# Mutating an antibody Fv against a Myxococcales DUF4177 protein

The target is a DUF4177 domain-containing protein from unclassified Myxococcales: MRWQYKRVELDIADVAEASFGHHLDRLGSAGWELVTAIQHARHGYSREVHLLFKRAALDMGELTPE

Starting Fv, with heavy chain (HC) and light chain (LC) each numbered sequentially: VH: EVQLLESGGGLVRPGGSLRLSCAASEFTFSDYTMVWVRQAPGKGLEWVSAIEPDGSETYYADSVKSRFTISRDNSKNTLYLQMNSLRAEDTAVYYCARGQGPDNPEGWLWGRGTLVTVSS VL: QSVLTQPPSVSAAPGQKVAVSCSGSSSNIGRKFVSWYQQLPGTAPKLLIYDNNKRPSGIPDRFSGSKSGTSATLGITGLQTGDEADYYCGTDDKSLDAYVFGGGTRLTVL

A model of the two together, with the target as the first chain:
């Protein structure tokens, strides 16, 4: 089994927006599974979040570009 | 009881150096981003520098880059600011602040400040 | 000059209300959480509001915060003479890779 990984950087405020669930669903429909989230506190109060996703590598020909 | 206590301020000539310390107590120091903020006499607040909980990343205002170095010693619960090549415009009260922690969404807790005067 | 713009001063009588504005951009207020800090004369700043509209323990509910678009507002009701202070907004700025403060607003209670 080979894996692709994707990192999505966002602010914690973006997680509270009603549209966040739709963004997760869009990634899920493209095969991405959320693995973990990492908080960063740049500058003292950035409230940054990095979401790490994985999905199974398909045939070497094509992957969804999103 | 005081949780953040700055020290090391004083009078220094232009071009000189000074090291500020901030002693932390009554919280888990190694869980928090730490911050330096300064305020020139009669002026507003200026963010100076920040350092992540484990010291792995540091950040600086453009006005102090290459001249100031932020560091921390988590075994001593102490934050430092090494200030080199000091200029008159660096004259300010320097505040230590406890920034964001992993399980504490609240904003900053401030120390009392220490005065740095850069003058001929 | 700060990238966050505050009026230099505001004033109101005891018992009245006042609003302090903070105008920024999409690289800061439009994207990030806003905090407000109170600095009483001769003292260190103190956190007043975090996460746009939340009060830390010990801050009375006559202090409130709000954010709309790229602007934030600190509201103070039931003004007391002890509220005379400088008030600063602060937030992270993605473009500058830095934390930024507004220039400060001096509140006078007349």
């Amino acid at each position: 089994m080979r894996w692709q990984y994707k990192r999505v950087e966002l602010d914690i405020a973006d997680v509270a927006e009603a549209s966040f669930g739709h963004h997760l669903d869009r990634l899920g429909s493209a095969g991405w599974e959320l693995v973990t989230a990492i908080q960063h506190a740049r500058h003292g109060y950035s409230r940054e979040v990095h979401l790490l996703f994985k999905r199974a590598a398909l045939d070497m020909g094509e992957l969804t570009p999103e | 009881e005081v949780q953040l206590l700055e020290s090391g301020g004083g009078l220094v000539r232009p071009g000189g150096s000074l090291r500020l310390s901030c002693a932390a107590s009554e919280f888990t120091f190694s869980d928090y981003t730490m911050v330096w903020v300064r305020q020139a006499p009669g002026k507003g607040l200026e963010w100076v520098s920040a350092i992540e909980p484990d010291g792995s990343e540091t950040y600086y205002a453009d006005s102090v880059k290459s001249r100031f170095t932020i560091s921390r010693d988590n075994s001593k619960n102490t934050l430092y600011l090494q200030m080199n090549s000091l200029r008159a415009e660096d004259t300010a009260v320097y505040y230590c602040a406890r920034g964001q922690g992993p399980d504490n969404p609240e904003g900053w807790l401030w120390g009392r400040g220490t005065l740095v005067t850069v003058s001929s | 000059q700060s990238v966050l713009t505050q009026p230099p001063s505001v004033s109101a009588a005891p018992g009245q209300k006042v609003a302090v504005s903070c105008s920024g951009s999409s690289s800061n207020i439009g994207r990030k959480f806003v905090s407000w800090y109170q600095q009483l004369p001769g003292t260190a700043p103190k956190l007043l509001i975090y996460d746009n509209n939340k009060r830390p323990s010990g801050i009375p509910d006559r202090f409130s915060g709000s954010k709309s678009g790229t602007s934030a507002t600190l509201g103070i009701t039931g003004l007391q003479t002890g509220d005379e202070a400088d008030y600063y907004c602060g937030t992270d700025d993605k473009s500058l890779d830095a934390y930024v403060f507004g220039g400060g607003t001096r509140l006078t209670v007349l």

All structures and binding effects here are computed predictions, not measurements.

1. The first step combines HC E57Y, in CDR-H2, with LC D92I, in CDR-L3. E57 only grazes target R42, while D92 hydrogen-bonds to target H43 and rests against H43 and S46. Here the pair lowers predicted binding, so the starting design remains the template, the best design so far. The variant cannot be placed reliably on the target. Isoleucine cannot make the aspartate's hydrogen bond, a plausible cost, though E57Y may contribute.

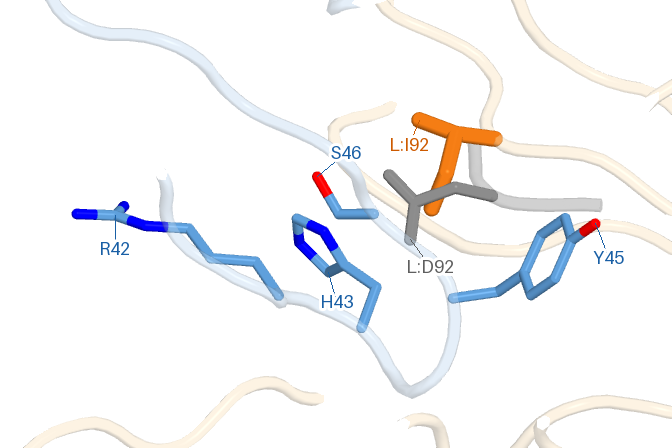
LC D92I near target R42, H43, Y45 and S46, with the old side chain gray, the new one orange and target residues blue. The close-ups each come from a single predicted structure, whose polar contacts are dashed; some don't hold up in repeat predictions, and the text doesn't count them.

2. HC Y59E changes a CDR-H2 tyrosine that lies against target R42 and H43. The mutation seems to help binding in the model and joins the template. Glutamate keeps both contacts, adds a salt bridge to R42 and hydrogen-bonds to the backbone and side chain of H43. An acid probably suits this basic, polar patch better than a ring. Neighbors shift too: HC E57 replaces HC E52 in bonding to target H40, and LC F33 and S35 gain backbone bonds to target Y45.

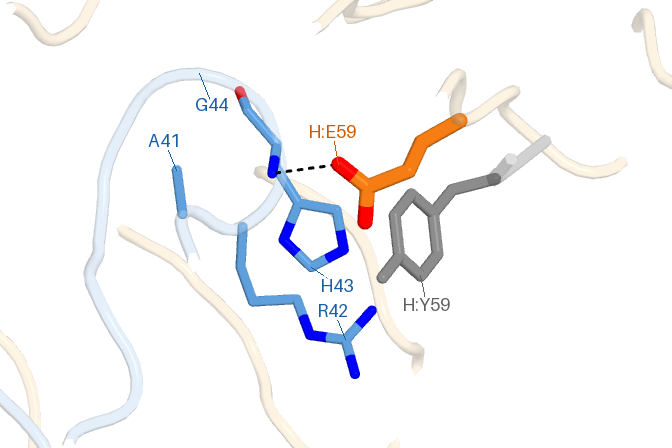
HC Y59E beside target A41, R42, H43 and G44.

3. Next come HC E57D and LC A98G. E57 now bonds to target H40, and the backbone of A98, in CDR-L3, bonds to target H43. This variant's predicted binding is much weaker than the template's, and it is dropped. No dependable binding mode emerges. Glycine can make the same backbone bond but may loosen the loop, while aspartate has less reach than glutamate. The two effects cannot be separated.

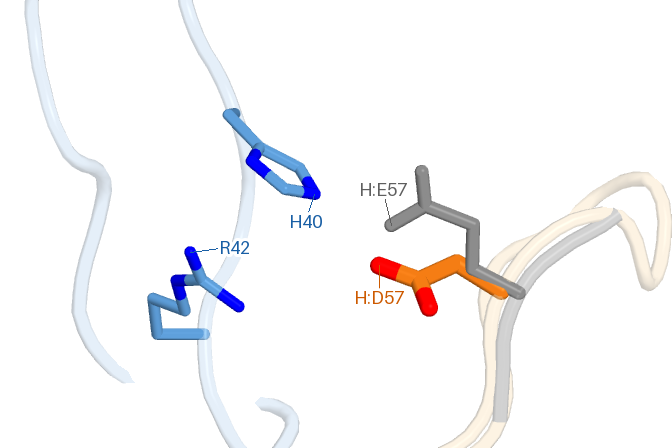
HC E57D with target H40 and R42, the variant overlaid on the earlier design's pose.

4. HC T33W replaces a CDR-H1 threonine that sits against target G44. The prediction is a poorer binder than the template, so threonine stays. Tryptophan touches both G44 and A41, but HC E59 loses its bond to the H43 side chain. The large ring may disturb polar contacts worth more than the added packing.

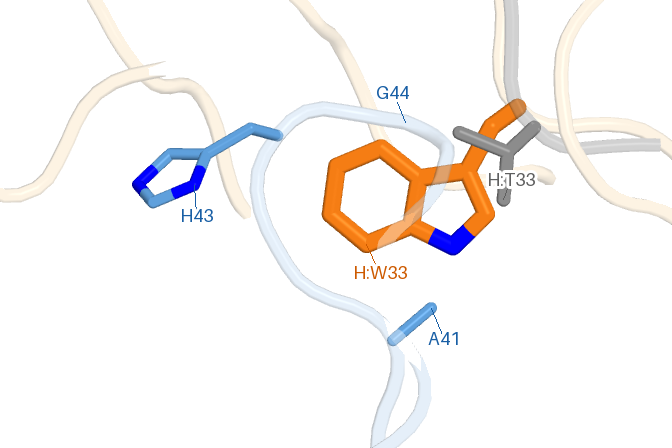
HC T33W next to target A41, H43 and G44.

5. LC G90Q and LC Y99V both fall in CDR-L3, where G90 brushes target Y45 and Y99 presses against it. The model says the pair strengthens the interface, and both are carried forward. Q90 packs on Y45 and bonds to it through its own backbone, while V99 keeps its contact. HC Q100 gains a bond to the target S46 backbone, although LC A98 loses its bond to H43. Growing one side chain while shrinking the other may seat Y45 better.

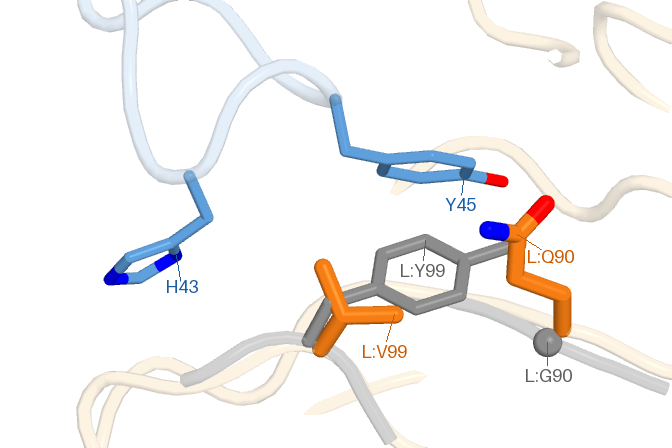
LC Y99V and G90Q around target H43 and Y45.

6. This step pairs LC K32R with LC D92P. K32, in CDR-L1, forms a salt bridge with target D11. D92 bonds to target H43 and S46 and also touches Y45. Here the mutations sharply lower predicted binding, and neither is kept. The model finds no convincing placement. Arginine preserves the charge, so proline is the likelier culprit: it removes the carboxylate and constrains the loop backbone.

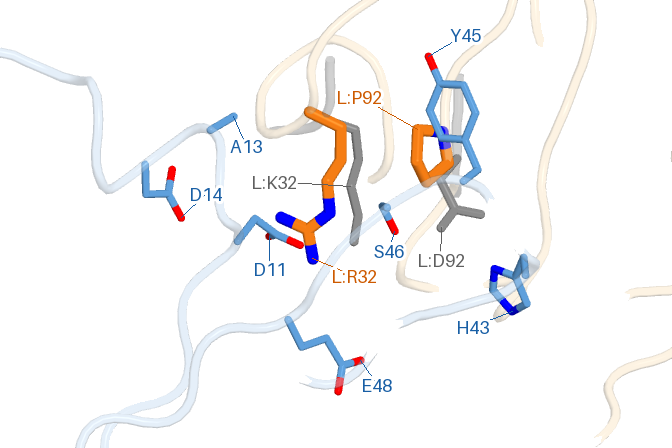
LC D92P and K32R with target D11, H43, Y45 and S46, the variant superimposed on the earlier design's pose.

7. HC V35S comes with LC F33L. V35, in CDR-H1, just reaches target H43 and G44. F33, in CDR-L1, covers target I12 and A13 and makes a backbone bond to Y45. The combination seems to hurt modelled binding badly, leaving the template unchanged. Leucine retains the backbone bond but loses I12 and A13, and S35 only skims H43. HC W47 and E59 also lose their bonds to the H43 backbone. Leucine may be too small to reach the hydrophobic helix residues, though V35S could share the blame.

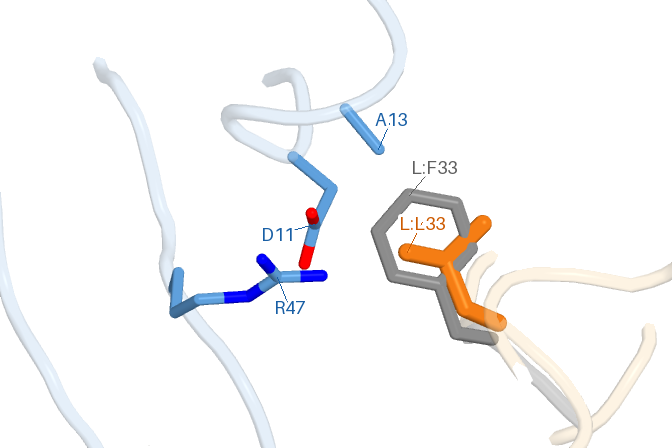
LC F33L near target D11, A13 and R47, with the old binder overlaid on the new pose.

8. HC A50L and HC E52D are both in CDR-H2. A50 sits against target H43, and E52 has only marginal contact with target A41. Computed binding is far weaker than the template's, so both are discarded. The variant's position on the target is uncertain. Leucine may crowd H43 where a methyl group fits, but it is not tested alone.

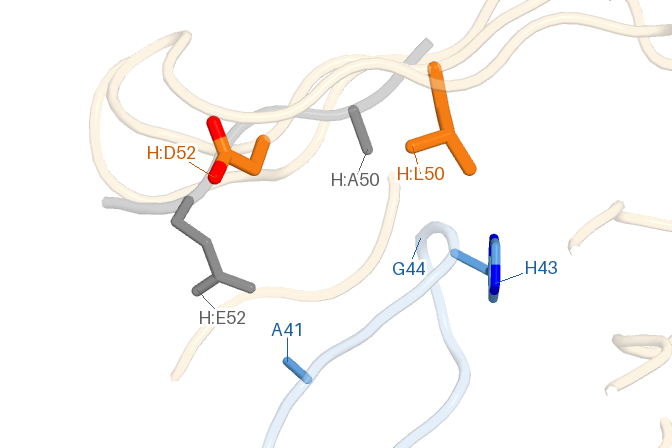
HC A50L and E52D beside target A41, H43 and G44.

9. HC E57K and LC K32H replace the residues that hydrogen-bond to target H40 and salt-bridge to target D11, respectively. The variant is likely a better binder and becomes the template. H32 packs on D11 and hydrogen-bonds to it, while K57 makes only glancing contact with target A41. The contacts do not explain the gain, but they suggest that neither the H40 bond nor the D11 salt bridge is essential.

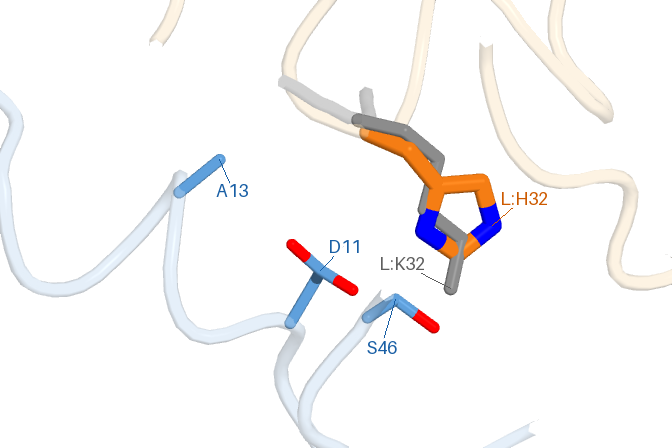
LC K32H with target D11, A13 and S46.

10. HC T33W returns, now with LC F33R. The threonine contacts target G44, and the phenylalanine covers target I12 and A13. The model says the pair weakens the interface, so it is set aside. W33 reaches A41, H43 and G44, while R33 keeps A13 and the backbone bond to Y45 but loses I12. CDR-H3 gains bonds to target R47, yet HC W47 and E59 each lose one to H43. Since T33W is unfavorable alone, arginine's share is unclear.

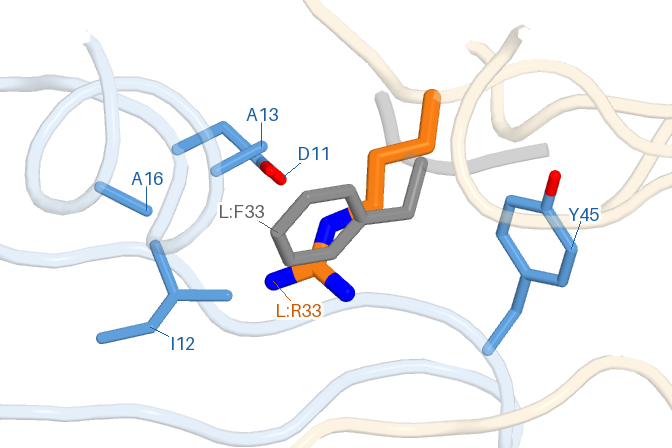
LC F33R among target D11, I12, A13, A16 and Y45.

11. LC Q90N shortens by one methylene the glutamine that packs on target Y45 and bonds to it through the backbone. Here the mutation lowers predicted binding, and glutamine stays. Asparagine makes the same kinds of contact, so the contacts offer no explanation.

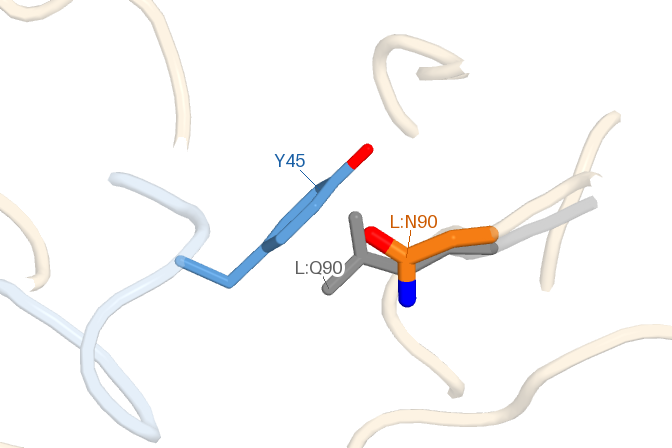
LC Q90N beside target Y45.

12. LC R31G is combined with LC D92H. R31, in CDR-L1, lies at the fringe of target D11 and A13, while D92 bonds to target H43 and S46. The pair seems to hurt predicted binding severely and is not retained. The model cannot settle on a complex. Every replacement of D92 has gone this way, which points to a need for the small acid, although each comes with a second mutation.

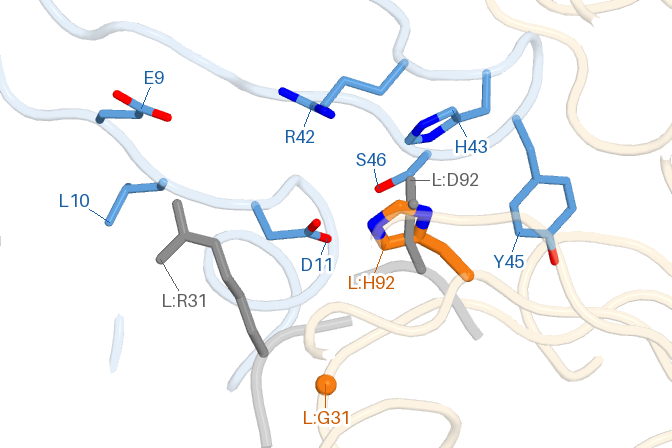
LC D92H and R31G near target E9, D11, H43, Y45 and S46.

13. LC K94G and LC V99L alter CDR-L3, where K94 forms salt bridges with target E9 and E48, and V99 nestles against target H43 and Y45. Predicted binding is far weaker than the template's, which stands. No trustworthy pose results. Glycine gives up both salt bridges and adds flexibility, a likely cost, and leucine may fit differently next to Q90.

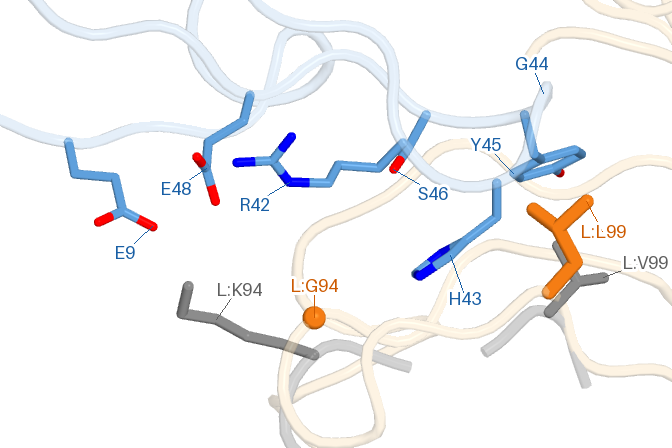
LC V99L and K94G with target E9, H43, Y45 and E48, the variant overlaid on the earlier design's pose.

14. HC Q100G comes with the reversion LC Q90G. Q100, in CDR-H3, lies along target G44, Y45 and R47 and bonds to the backbones of G44, Y45 and S46. Q90 rests on Y45. The variant is likely on par with the template, which is retained. Both glycines keep their backbone bonds, to G44 and Y45 respectively, while the side-chain contacts vanish. HC V35 now touches G44 and HC E106 touches S46, which may compensate, although E106 also nears the like-charged target D11.

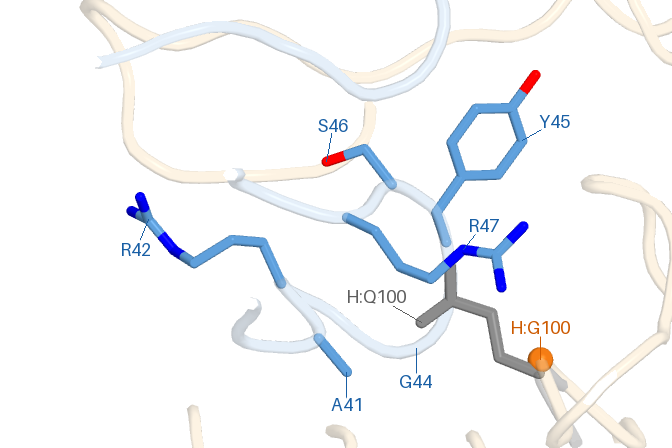
HC Q100G with target G44, Y45, S46 and R47.

15. HC G99D is paired with LC F33L. G99, in CDR-H3, only just meets target G44, and F33 covers target I12 and A13. The model says these greatly weaken the interface, so neither is adopted. The variant has no well-defined placement. Both F33L variants fare very poorly, implicating the lost ring, but burying an aspartate near G44 could also be costly.

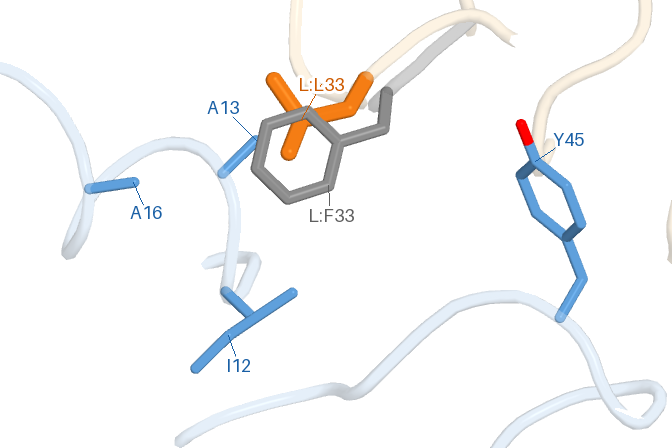
LC F33L near target I12, A13, A16 and Y45, the variant superimposed on the earlier design's pose.

16. HC Q100G is tried with the reversion LC H32K. Q100 runs along target G44 through R47, and H32 hydrogen-bonds to target D11. Here the pair lowers predicted binding, and the template holds. G100 keeps only its backbone bond to G44, and K32 restores the D11 salt bridge. Since Q100G is tolerated in step 14, histidine may be preferable at LC 32, though the different partner mutations leave that open.

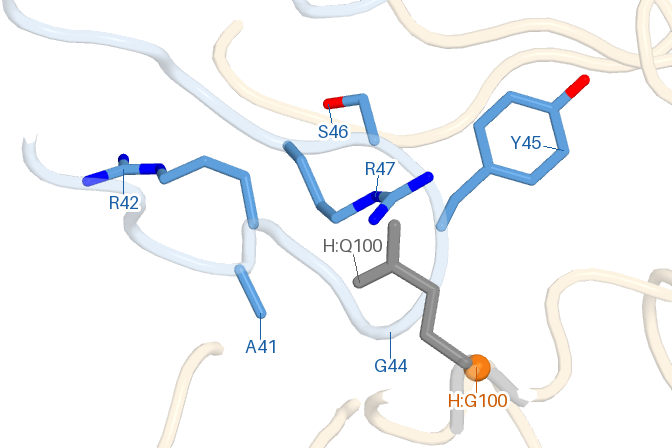
HC Q100G alongside target G44, Y45, S46 and R47.

The best design overall comes from step 9 and carries HC E57K and Y59E with LC K32H, G90Q and Y99V. It is predicted to bind far better than the start, with moderate confidence in the modelled interface.

Final sequence: VH: EVQLLESGGGLVRPGGSLRLSCAASEFTFSDYTMVWVRQAPGKGLEWVSAIEPDGSKTEYADSVKSRFTISRDNSKNTLYLQMNSLRAEDTAVYYCARGQGPDNPEGWLWGRGTLVTVSS VL: QSVLTQPPSVSAAPGQKVAVSCSGSSSNIGRHFVSWYQQLPGTAPKLLIYDNNKRPSGIPDRFSGSKSGTSATLGITGLQTGDEADYYCQTDDKSLDAVVFGGGTRLTVL

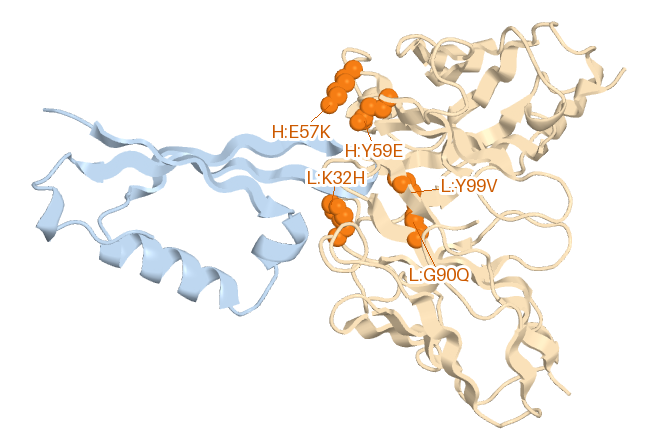
The final complex, with the target pale blue, the binder pale orange and side chains that differ from the start as orange spheres.

The predictions favor a binder that surrounds target H43 through S46 with hydrogen bonds and close packing. H43 pairs with acids at HC 59, LC 92 and LC 97, and Y59E is the one gain traceable to a single mutation. HC W47 and W108 bond to the backbones of H43 and G44, while LC Q90 and V99 cradle Y45. HC Q100 makes many contacts, but its side chain appears dispensable in at least one setting.

Farther out, the models favor an aromatic at LC 33 over target I12 and A13, a positive charge at LC 94 for E9 and E48, and a hydrogen-bonding histidine at LC 32 for D11. They disfavor tryptophan at HC 33 and asparagine at LC 90. On the weaker evidence of paired mutations, they also argue against enlarging HC A50 or G99 and against replacing LC F33, D92 or K94.